# Side-chain substitutions in an antibody Fv directed at a disulfide oxidoreductase

The site on this disulfide oxidoreductase poses a problem of mixed chemistry. Its helices place aliphatic, aromatic and charged side chains close together, while the adjoining loop, rich in glycine and cysteine, exposes polar backbone. An antibody must cover the nonpolar surface without stripping polar groups of water and leaving them unpaired.

Target sequence: MDQVTRDMTIMEVVNKHPQCIRVFYQHGLFCIGCSVAYRETVEQGAAAHGIEVEQLMRELNQAAGDKPGS

Starting Fv: VH: EVKLEESGGGLVQAGGSMKLSCVASGFTFSNFFFNWVRQSPEKGLEWVAEIRSKADNYATHYAESVKGRFSISRDDSRSTVYLQMNNLRAEDTGIYYCTRGLKKGIRTMGYWGQGTSVTVSS VL: DIVLTQSPASLAVSPGQRATISCRPSESASEGTFTFMNWFQQKPGQPPKLLIYANDILASGVPARFTGSGSGTDFSLNIHPMEEDDIAMYFCQQEQENFFTFGGGTKLEIK

In silico complex, binder last:
């Protein structure tokens, strides 16, 4: 069962799994102080940036599984 | 190639005004956030102002030292960022850099122009 | 107001050895907010160049001998092994929600 789902907002993911911040930053999907992360879901952010959502979901869930100690 | 070219600097009397421009090319301008950063021997690097993209409602933020005197703006149709500087002080002297965000939607200053020199005389 | 204190102000390191530059913010991030530490290199006559962003992510084209680490009020940039091409000024910068703050800089020289 995946810890991160595509219908979560980016900020929900970051708050629950801070280790995912790095994945979002590498894809340009998270910005400190930006309101978009509170409104957009992972799927919406991926679409807005032309990112394959399935690959992003694998990266996010791999990162989420690393904490605590995966 | 990402290019940022600042212009509009020069010598100005204290209390005067000056408007800087930063013309950008090599990328889709509307997707990116921009900043002005200045540098002087006395104060080193000092962040001045930020303007975000349409996706973040063109939000602007200013260093406390310039708030109320400086105004950052952008014209996406001309791929240009501006810094309007009013009521200039000797402390505003320095090289002014335009910076672009590292990636779409990222505030980190990944690309820098060569800068334009501003000298405020008393 | 947040101040970033870099130390040392000047550092001389032999080629092949480790250079360590410290950056200490005057305050930790407030509860429920995020901050990132970024690191820049500046050579004479050039604008600053991004080395490390988001505390420890290496910028594109930057050699792996540069590493960033730290949290809270204690951050560092490490260069190992030191090379002659690394002679420059180094600045830390804290990225915050509505502003940025730069450190005062560290001059790195060959010993």
């Amino acid at each position: 069962m995946d810890q991160v789902t595509r219908d979560m907002t980016i900020m929900e993911v970051v708050n629950k799994h801070p280790q995912c911040i790095r994945v979002f930053y590498q894809h340009g999907l998270f910005c400190i102080g930006c309101s978009v992360a509170y409104r957009e879901t992972v799927e919406q952010g991926a679409a807005a940036h032309g990112i394959e959502v399935e690959q992003l979901m694998r990266e996010l869930n791999q990162a989420a599984g690393d904490k605590p100690g995966s | 190639e990402v290019k940022l070219e600042e212009s509009g600097g020069g010598l100005v009397q204290a209390g005067g005004s000056m408007k800087l421009s930063c013309v950008a090319s090599g990328f889709t301008f509307s997707n990116f956030f921009f900043n002005w950063v200045r540098q002087s021997p006395e104060k080193g690097l000092e962040w001045v102002a930020e303007i975000r993209s349409k996706a973040d409602n063109y939000a602007t933020h200013y260093a406390e030292s310039v708030k109320g005197r400086f105004s950052i703006s952008r014209d996406d149709s001309r791929s240009t960022v501006y810094l309007q500087m009013n009521n200039l002080r000797a402390e505003d002297t320095g090289i002014y850099y335009c910076t672009r965000g590292l990636k779409k939607g990222i505030r980190t200053m990944g690309y820098w122009g060569q800068g334009t020199s501003v000298t405020v005389s008393s | 107001d947040i101040v970033l204190t870099q130390s040392p102000a000047s550092l001389a390191v032999s080629p092949g050895q480790r250079a360590t530059i410290s950056c200490r913010p005057s305050e930790s991030a407030s509860e429920g907010t995020f901050t990132f530490m970024n690191w820049f290199q500046q050579k004479p006559g050039q604008p600053p160049k991004l080395l490390i962003y988001a505390n420890d992510i290496l910028a594109s084209g930057v050699p792996a001998r540069f590493t960033g680490s730290g949290s809270g009020t204690d951050f560092s940039l490490n260069i190992h092994p030191m090379e002659e091409d690394d002679i420059a000024m180094y600045f830390c910068q804290q990225e915050q929600e509505n502003f940025f703050t730069f450190g005062g800089g560290t001059k790195l020289e060959i010993k």

Antibody residues carry the prefix HC (heavy chain) or LC (light chain), and unprefixed residues belong to the target. Numbering is sequential along each chain and follows no antibody scheme. All structures and effects are computed rather than measured, each effect coming from a comparison of predicted interfaces. Every design is made from, and compared with, the best one so far, called the baseline.

## Design 1: HC F33W

HC F33, in CDR-H1, rests against C31 and C34 in the target loop. The binder is changed by HC F33W, and what follows for binding is a predicted impairment.

The variant cannot be placed reliably on the target, so its contacts are unknown. The indole may be too large for the space beside the cysteines. The starting Fv remains the baseline.

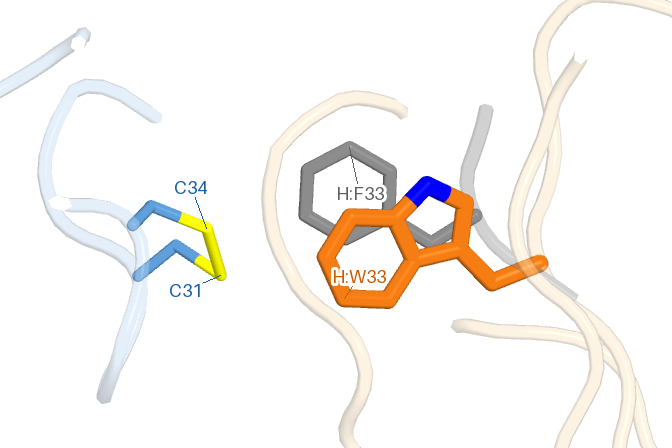
HC F33W beside C31 and C34, with the old side chain in gray, the new one in orange and target residues in blue. In every panel, a dashed line is a polar contact in that particular model; only those that persist from model to model count as bonds in the text.

## Design 2: LC G32D and LC F36V

Both positions lie in CDR-L1, where LC G32 makes no consistent target contact and LC F36 lies against I21, Y25 and I32. Bearing LC G32D and LC F36V, the binder is predicted to bind more strongly.

LC V36 keeps Y25 and I32 but gives up I21, while LC D32 finds no stable partner. Elsewhere, LC I57 gains Q26 and HC K104 loses its packing against H49. The smaller valine may let the light chain settle better on the helix, although neither substitution is tested alone. Both enter the baseline.

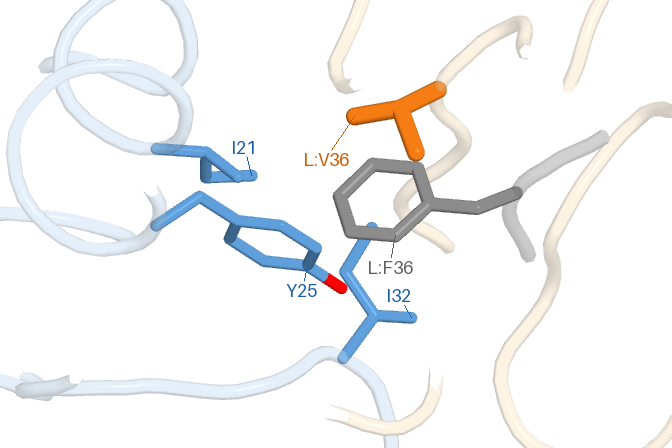
LC F36V with I21, Y25 and I32.

## Design 3: HC D56K and LC Y53R

HC D56, in CDR-H2, touches C34 and hydrogen-bonds to the backbone and side chain of S35. The framework residue LC Y53 lies against Y25. Per the model, HC D56K with LC Y53R probably impairs recognition severely.

No dependable binding geometry emerges. Lysine cannot accept hydrogen bonds as aspartate does, and arginine puts a charge where an aromatic ring meets Y25, so either could be responsible. Neither is kept.

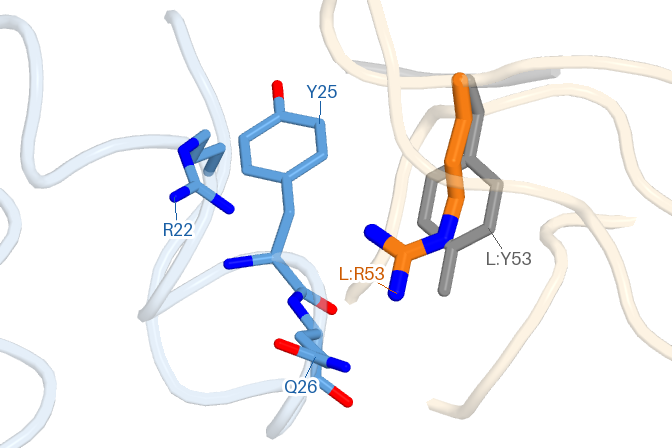
LC Y53R, overlaid on the baseline pose, with R22, Y25 and Q26.

## Design 4: HC I106Y and LC T35I

HC I106, in CDR-H3, sits against Y25 and G28, whereas LC T35, in CDR-L1, only grazes I32. With HC I106Y and LC T35I, the binder is expected to bind much less tightly.

The complex is too uncertain for contacts to be assigned. A tyrosine ring may crowd the surface around G28, but a disturbance of CDR-L1 by the isoleucine is also possible. The baseline is unchanged.

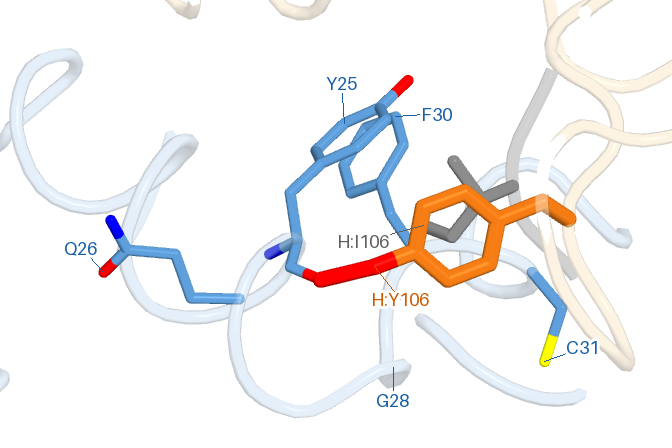
HC I106Y with Y25, Q26, G28, F30 and C31.

## Design 5: HC I106L and LC F34L

HC I106 contacts Y25 and G28, and LC F34, in CDR-L1, spreads across M11, V14, N15, P18, I21 and I32 in the baseline. The binder is changed by HC I106L and LC F34L, and the computed consequence is enhanced binding.

HC L106 retains both partners, while LC L34 touches only I32. HC K103 gains packing against Q26, and HC F33 loses C31. The broad footprint of LC F34 thus appears dispensable in this combination. The leucines may fit with less strain, but the contacts do not establish why the pair helps or which member matters. Both are carried forward.

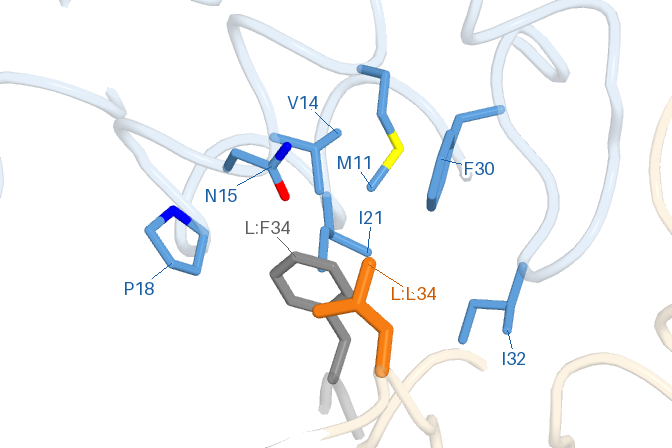
LC F34L with M11, V14, N15, P18, I21, F30 and I32.

## Design 6: LC E95D

LC E95, in CDR-L3, forms a hydrogen bond with Y25. Bearing the LC E95D substitution, the binder is modelled as binding less strongly.

LC D95 merely brushes Y25 and I32. The hydrogen bonds from HC R52 to the G33 backbone and from HC R107 to the I32 backbone disappear, as does the packing of HC K103 against Q26, although HC F33 regains C31. Because the charge is conserved, the likely cause is reach: aspartate is one methylene shorter. The baseline keeps glutamate.

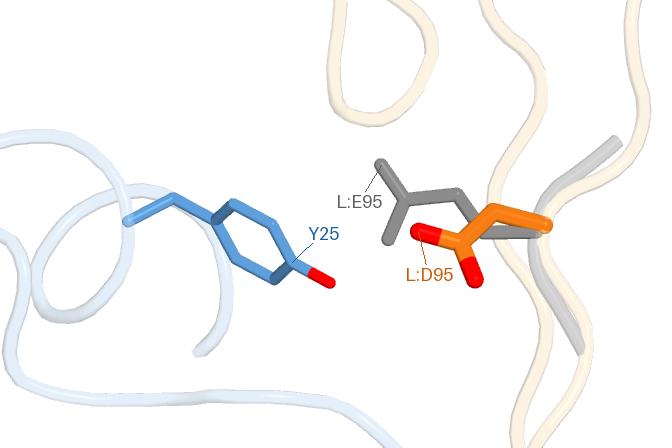
LC E95D with Y25.

## Design 7: HC K104N and LC Y53W

HC K104, in CDR-H3, makes only glancing contact with G28, A48 and H49, while LC Y53 meets Y25. The model indicates that HC K104N with LC Y53W probably impairs recognition greatly.

The prediction settles on no trustworthy arrangement. Tryptophan may be too bulky beside Y25, though loss of the lysine's charge and length could also contribute. Both substitutions are dropped.

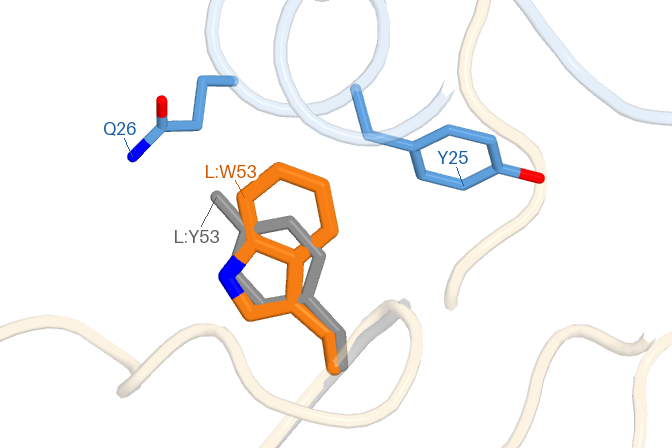
LC Y53W, overlaid on the baseline pose, with Y25 and Q26.

## Design 8: HC R107K and LC Y53W

HC R107, in CDR-H3, lies along C31 and hydrogen-bonds to the I32 backbone, and LC Y53 contacts Y25. With HC R107K and LC Y53W, the binder is expected to bind far less tightly.

Again, no reliable contacts can be read. The tryptophan shared with design 7 is a natural suspect, but it is never isolated, and lysine may not reproduce the hydrogen-bonding geometry of arginine. The baseline stands.

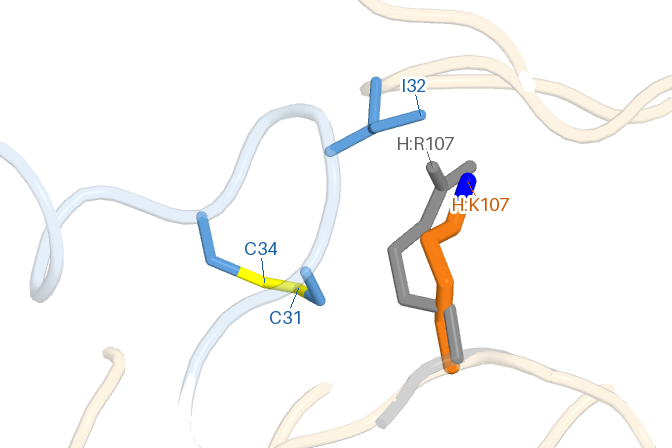
HC R107K, overlaid on the baseline pose, with C31, I32 and C34.

## Design 9: LC E95I

The carboxylate of LC E95 is hydrogen-bonded to Y25. The binder is changed by LC E95I, and a large predicted impairment of binding follows.

The variant has no well-defined placement. Isoleucine offers the tyrosine hydroxyl no partner, which, together with the aspartate result, suggests that this position needs an acceptor of sufficient length. Glutamate is retained.

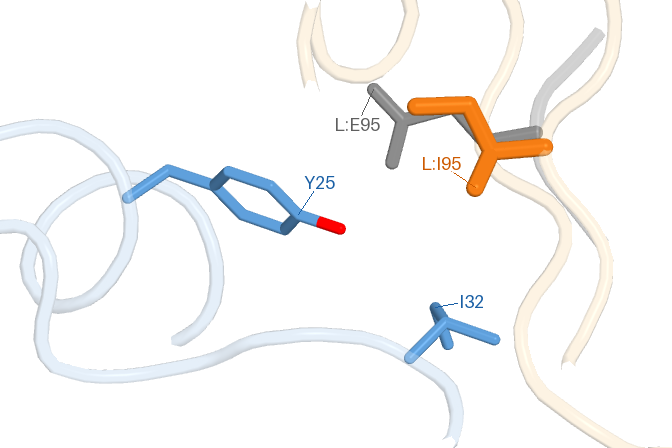
LC E95I with Y25 and I32.

## Design 10: HC F33E and HC K103R

HC F33 now rests on C34. HC K103, in CDR-H3, hydrogen-bonds to the Q26 backbone and lies against Q26 and G28. Bearing HC F33E and HC K103R, the binder is predicted to bind less strongly.

HC E33 holds no persistent contact. HC R103 bonds to the backbones of Y25 and Q26 but lacks the lysine's packing, and HC L106 loses G28. Lost packing plausibly outweighs the added hydrogen bond, though the two substitutions cannot be separated. Neither is adopted.

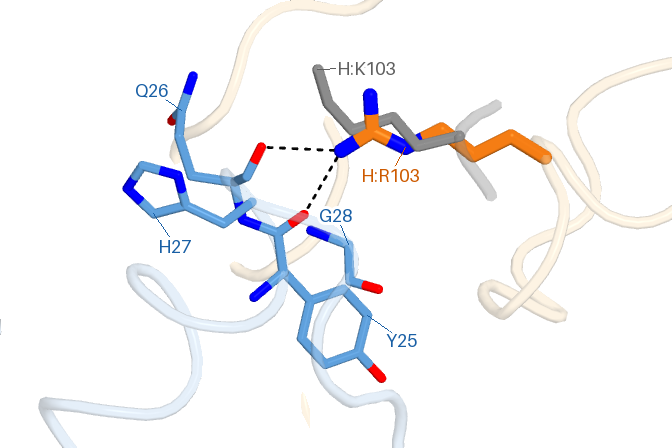
HC K103R with Y25, Q26, H27 and G28.

## Design 11: LC D56M

LC D56, in CDR-L2, forms a salt bridge with R22. Per the model, LC D56M probably impairs recognition of the target.

The pose shifts, and LC M56 lies against P18 and Q19. LC A54 gains I21 and LC I57 gains Y25, but packing is lost between HC K103 and Q26, HC L106 and G28, and LC V36 and Y25. The new contacts apparently do not repay the loss of a charge pair that may hold the helix in register. Aspartate stays.

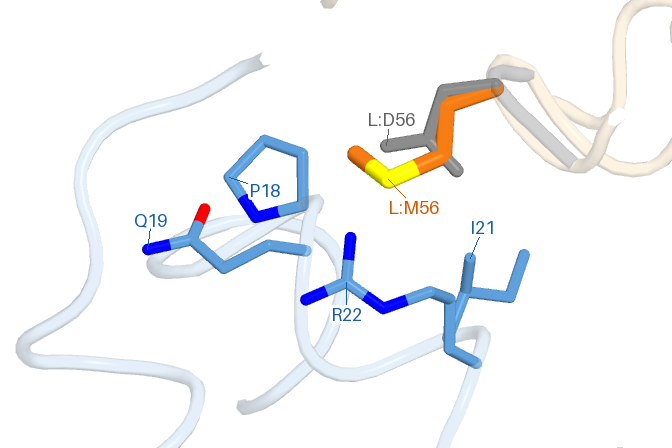
LC D56M with P18, Q19, I21 and R22, the baseline binder being overlaid on the variant's pose.

## Design 12: LC D56R

This substitution reverses the charge of LC D56, the salt-bridge partner of R22. With LC D56R, the binder is expected to bind much less tightly.

No credible complex is obtained. Like methionine, arginine removes the charge pair, and it probably also repels R22, which would account for the larger penalty. The substitution is discarded.

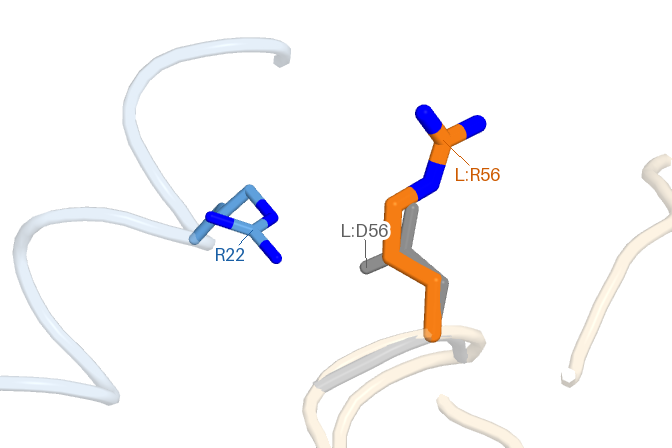
LC D56R, overlaid on the baseline pose, with R22.

## Design 13: LC I57L

LC I57, in CDR-L2, lies against R22 and Q26. The binder is changed by LC I57L, and what follows is a predicted enhancement of binding.

LC L57 touches the same residues, so the contacts do not explain the gain. Moving the branch point away from the backbone may improve the fit against these long side chains. LC I57L joins the baseline.

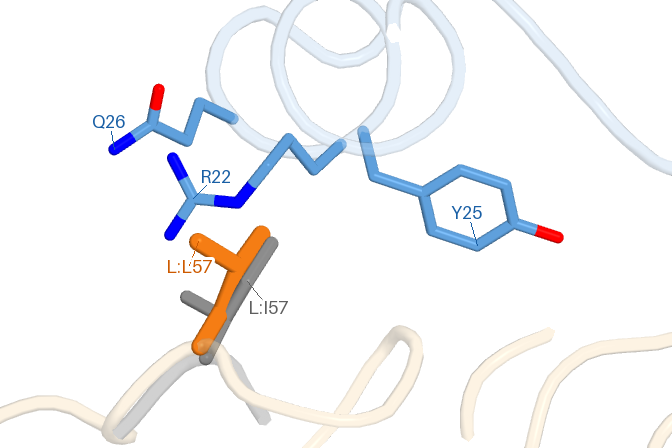
LC I57L with R22, Y25 and Q26.

## Design 14: LC Y53N

The ring of LC Y53 meets Y25 from the framework. Bearing the LC Y53N substitution, the binder is computed to bind far less strongly.

LC N53 scarcely reaches Y25. As the only isolated substitution at this position, it suggests that the ring contact is important. The designs containing arginine or tryptophan here are consistent with a need for tyrosine's particular size and shape. Tyrosine remains in the baseline.

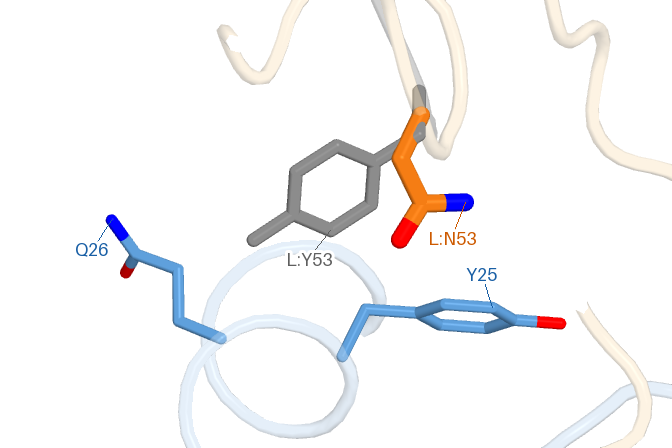
LC Y53N with Y25 and Q26.

## Design 15: HC D56L and LC L57T

HC D56 touches C34 and hydrogen-bonds to S35, while LC L57 contacts R22 and Q26. According to the model, HC D56L with LC L57T probably impairs recognition severely.

HC L56 keeps C34 but cannot bond to S35, and LC T57 keeps only Q26. Either loss could matter, although design 3 also removes this aspartate and fares similarly. Neither substitution is carried forward.

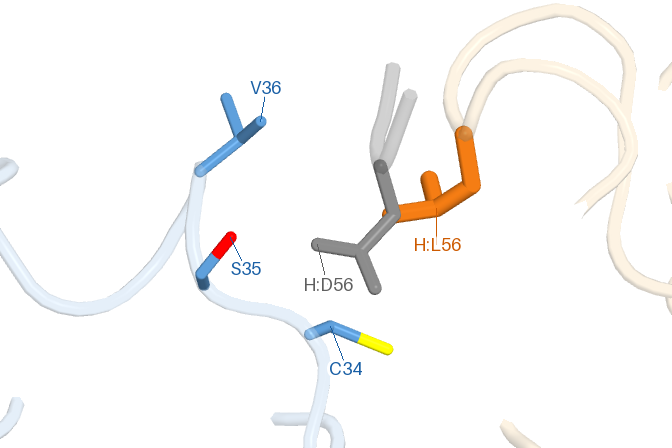
HC D56L with C34, S35 and V36.

## Combined substitutions: HC I106L, LC G32D, LC F34L, LC F36V and LC I57L

Design 13 is the best overall. It is predicted to bind far more strongly than the starting Fv, and its interface is modelled with moderate confidence.

Final Fv: VH: EVKLEESGGGLVQAGGSMKLSCVASGFTFSNFFFNWVRQSPEKGLEWVAEIRSKADNYATHYAESVKGRFSISRDDSRSTVYLQMNNLRAEDTGIYYCTRGLKKGLRTMGYWGQGTSVTVSS VL: DIVLTQSPASLAVSPGQRATISCRPSESASEDTLTVMNWFQQKPGQPPKLLIYANDLLASGVPARFTGSGSGTDFSLNIHPMEEDDIAMYFCQQEQENFFTFGGGTKLEIK

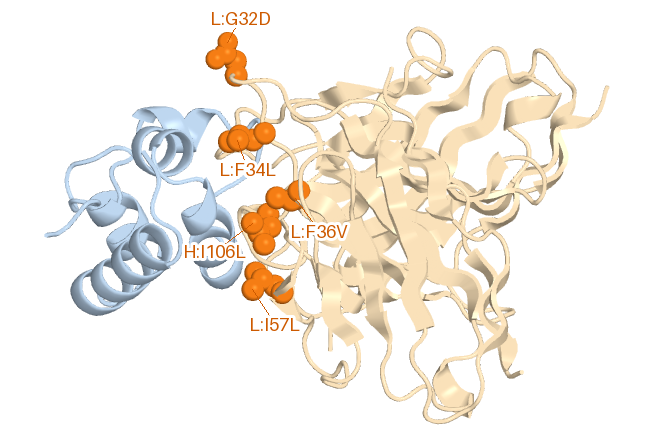
The whole final complex, with the target in pale blue, the binder in pale orange and side chains that differ from the start as orange spheres.

The predictions favor a binder that surrounds Y25. Tyrosine at LC 53 packs against it, glutamate at LC 95 supplies a hydrogen bond, and HC L106, LC V36 and LC A54 add aliphatic contact. On the same helix, they favor aspartate at LC 56 opposite R22 and leucine at LC 57 against R22 and Q26. Modest aliphatic residues also suit LC 34, LC 36 and HC 106, although that evidence comes only from paired substitutions.

The favored interface also pairs the target's exposed backbone, through HC K103 at Q26, HC R107 at I32, HC R52 at G33 and HC D56 at S35, with phenylalanine at HC 33 covering C34. The separate value of these hydrogen bonds is untested.

The predictions disfavor removing or reversing the charge at LC 56, a shorter or nonpolar side chain at LC 95, replacing the tyrosine at LC 53, and enlarging HC 33 to tryptophan. More tentatively, they disfavor an aromatic ring at HC 106 and loss of the aspartate at HC 56. Overall, they favor keeping the polar partners in place and refining aliphatic shape around them without adding bulk.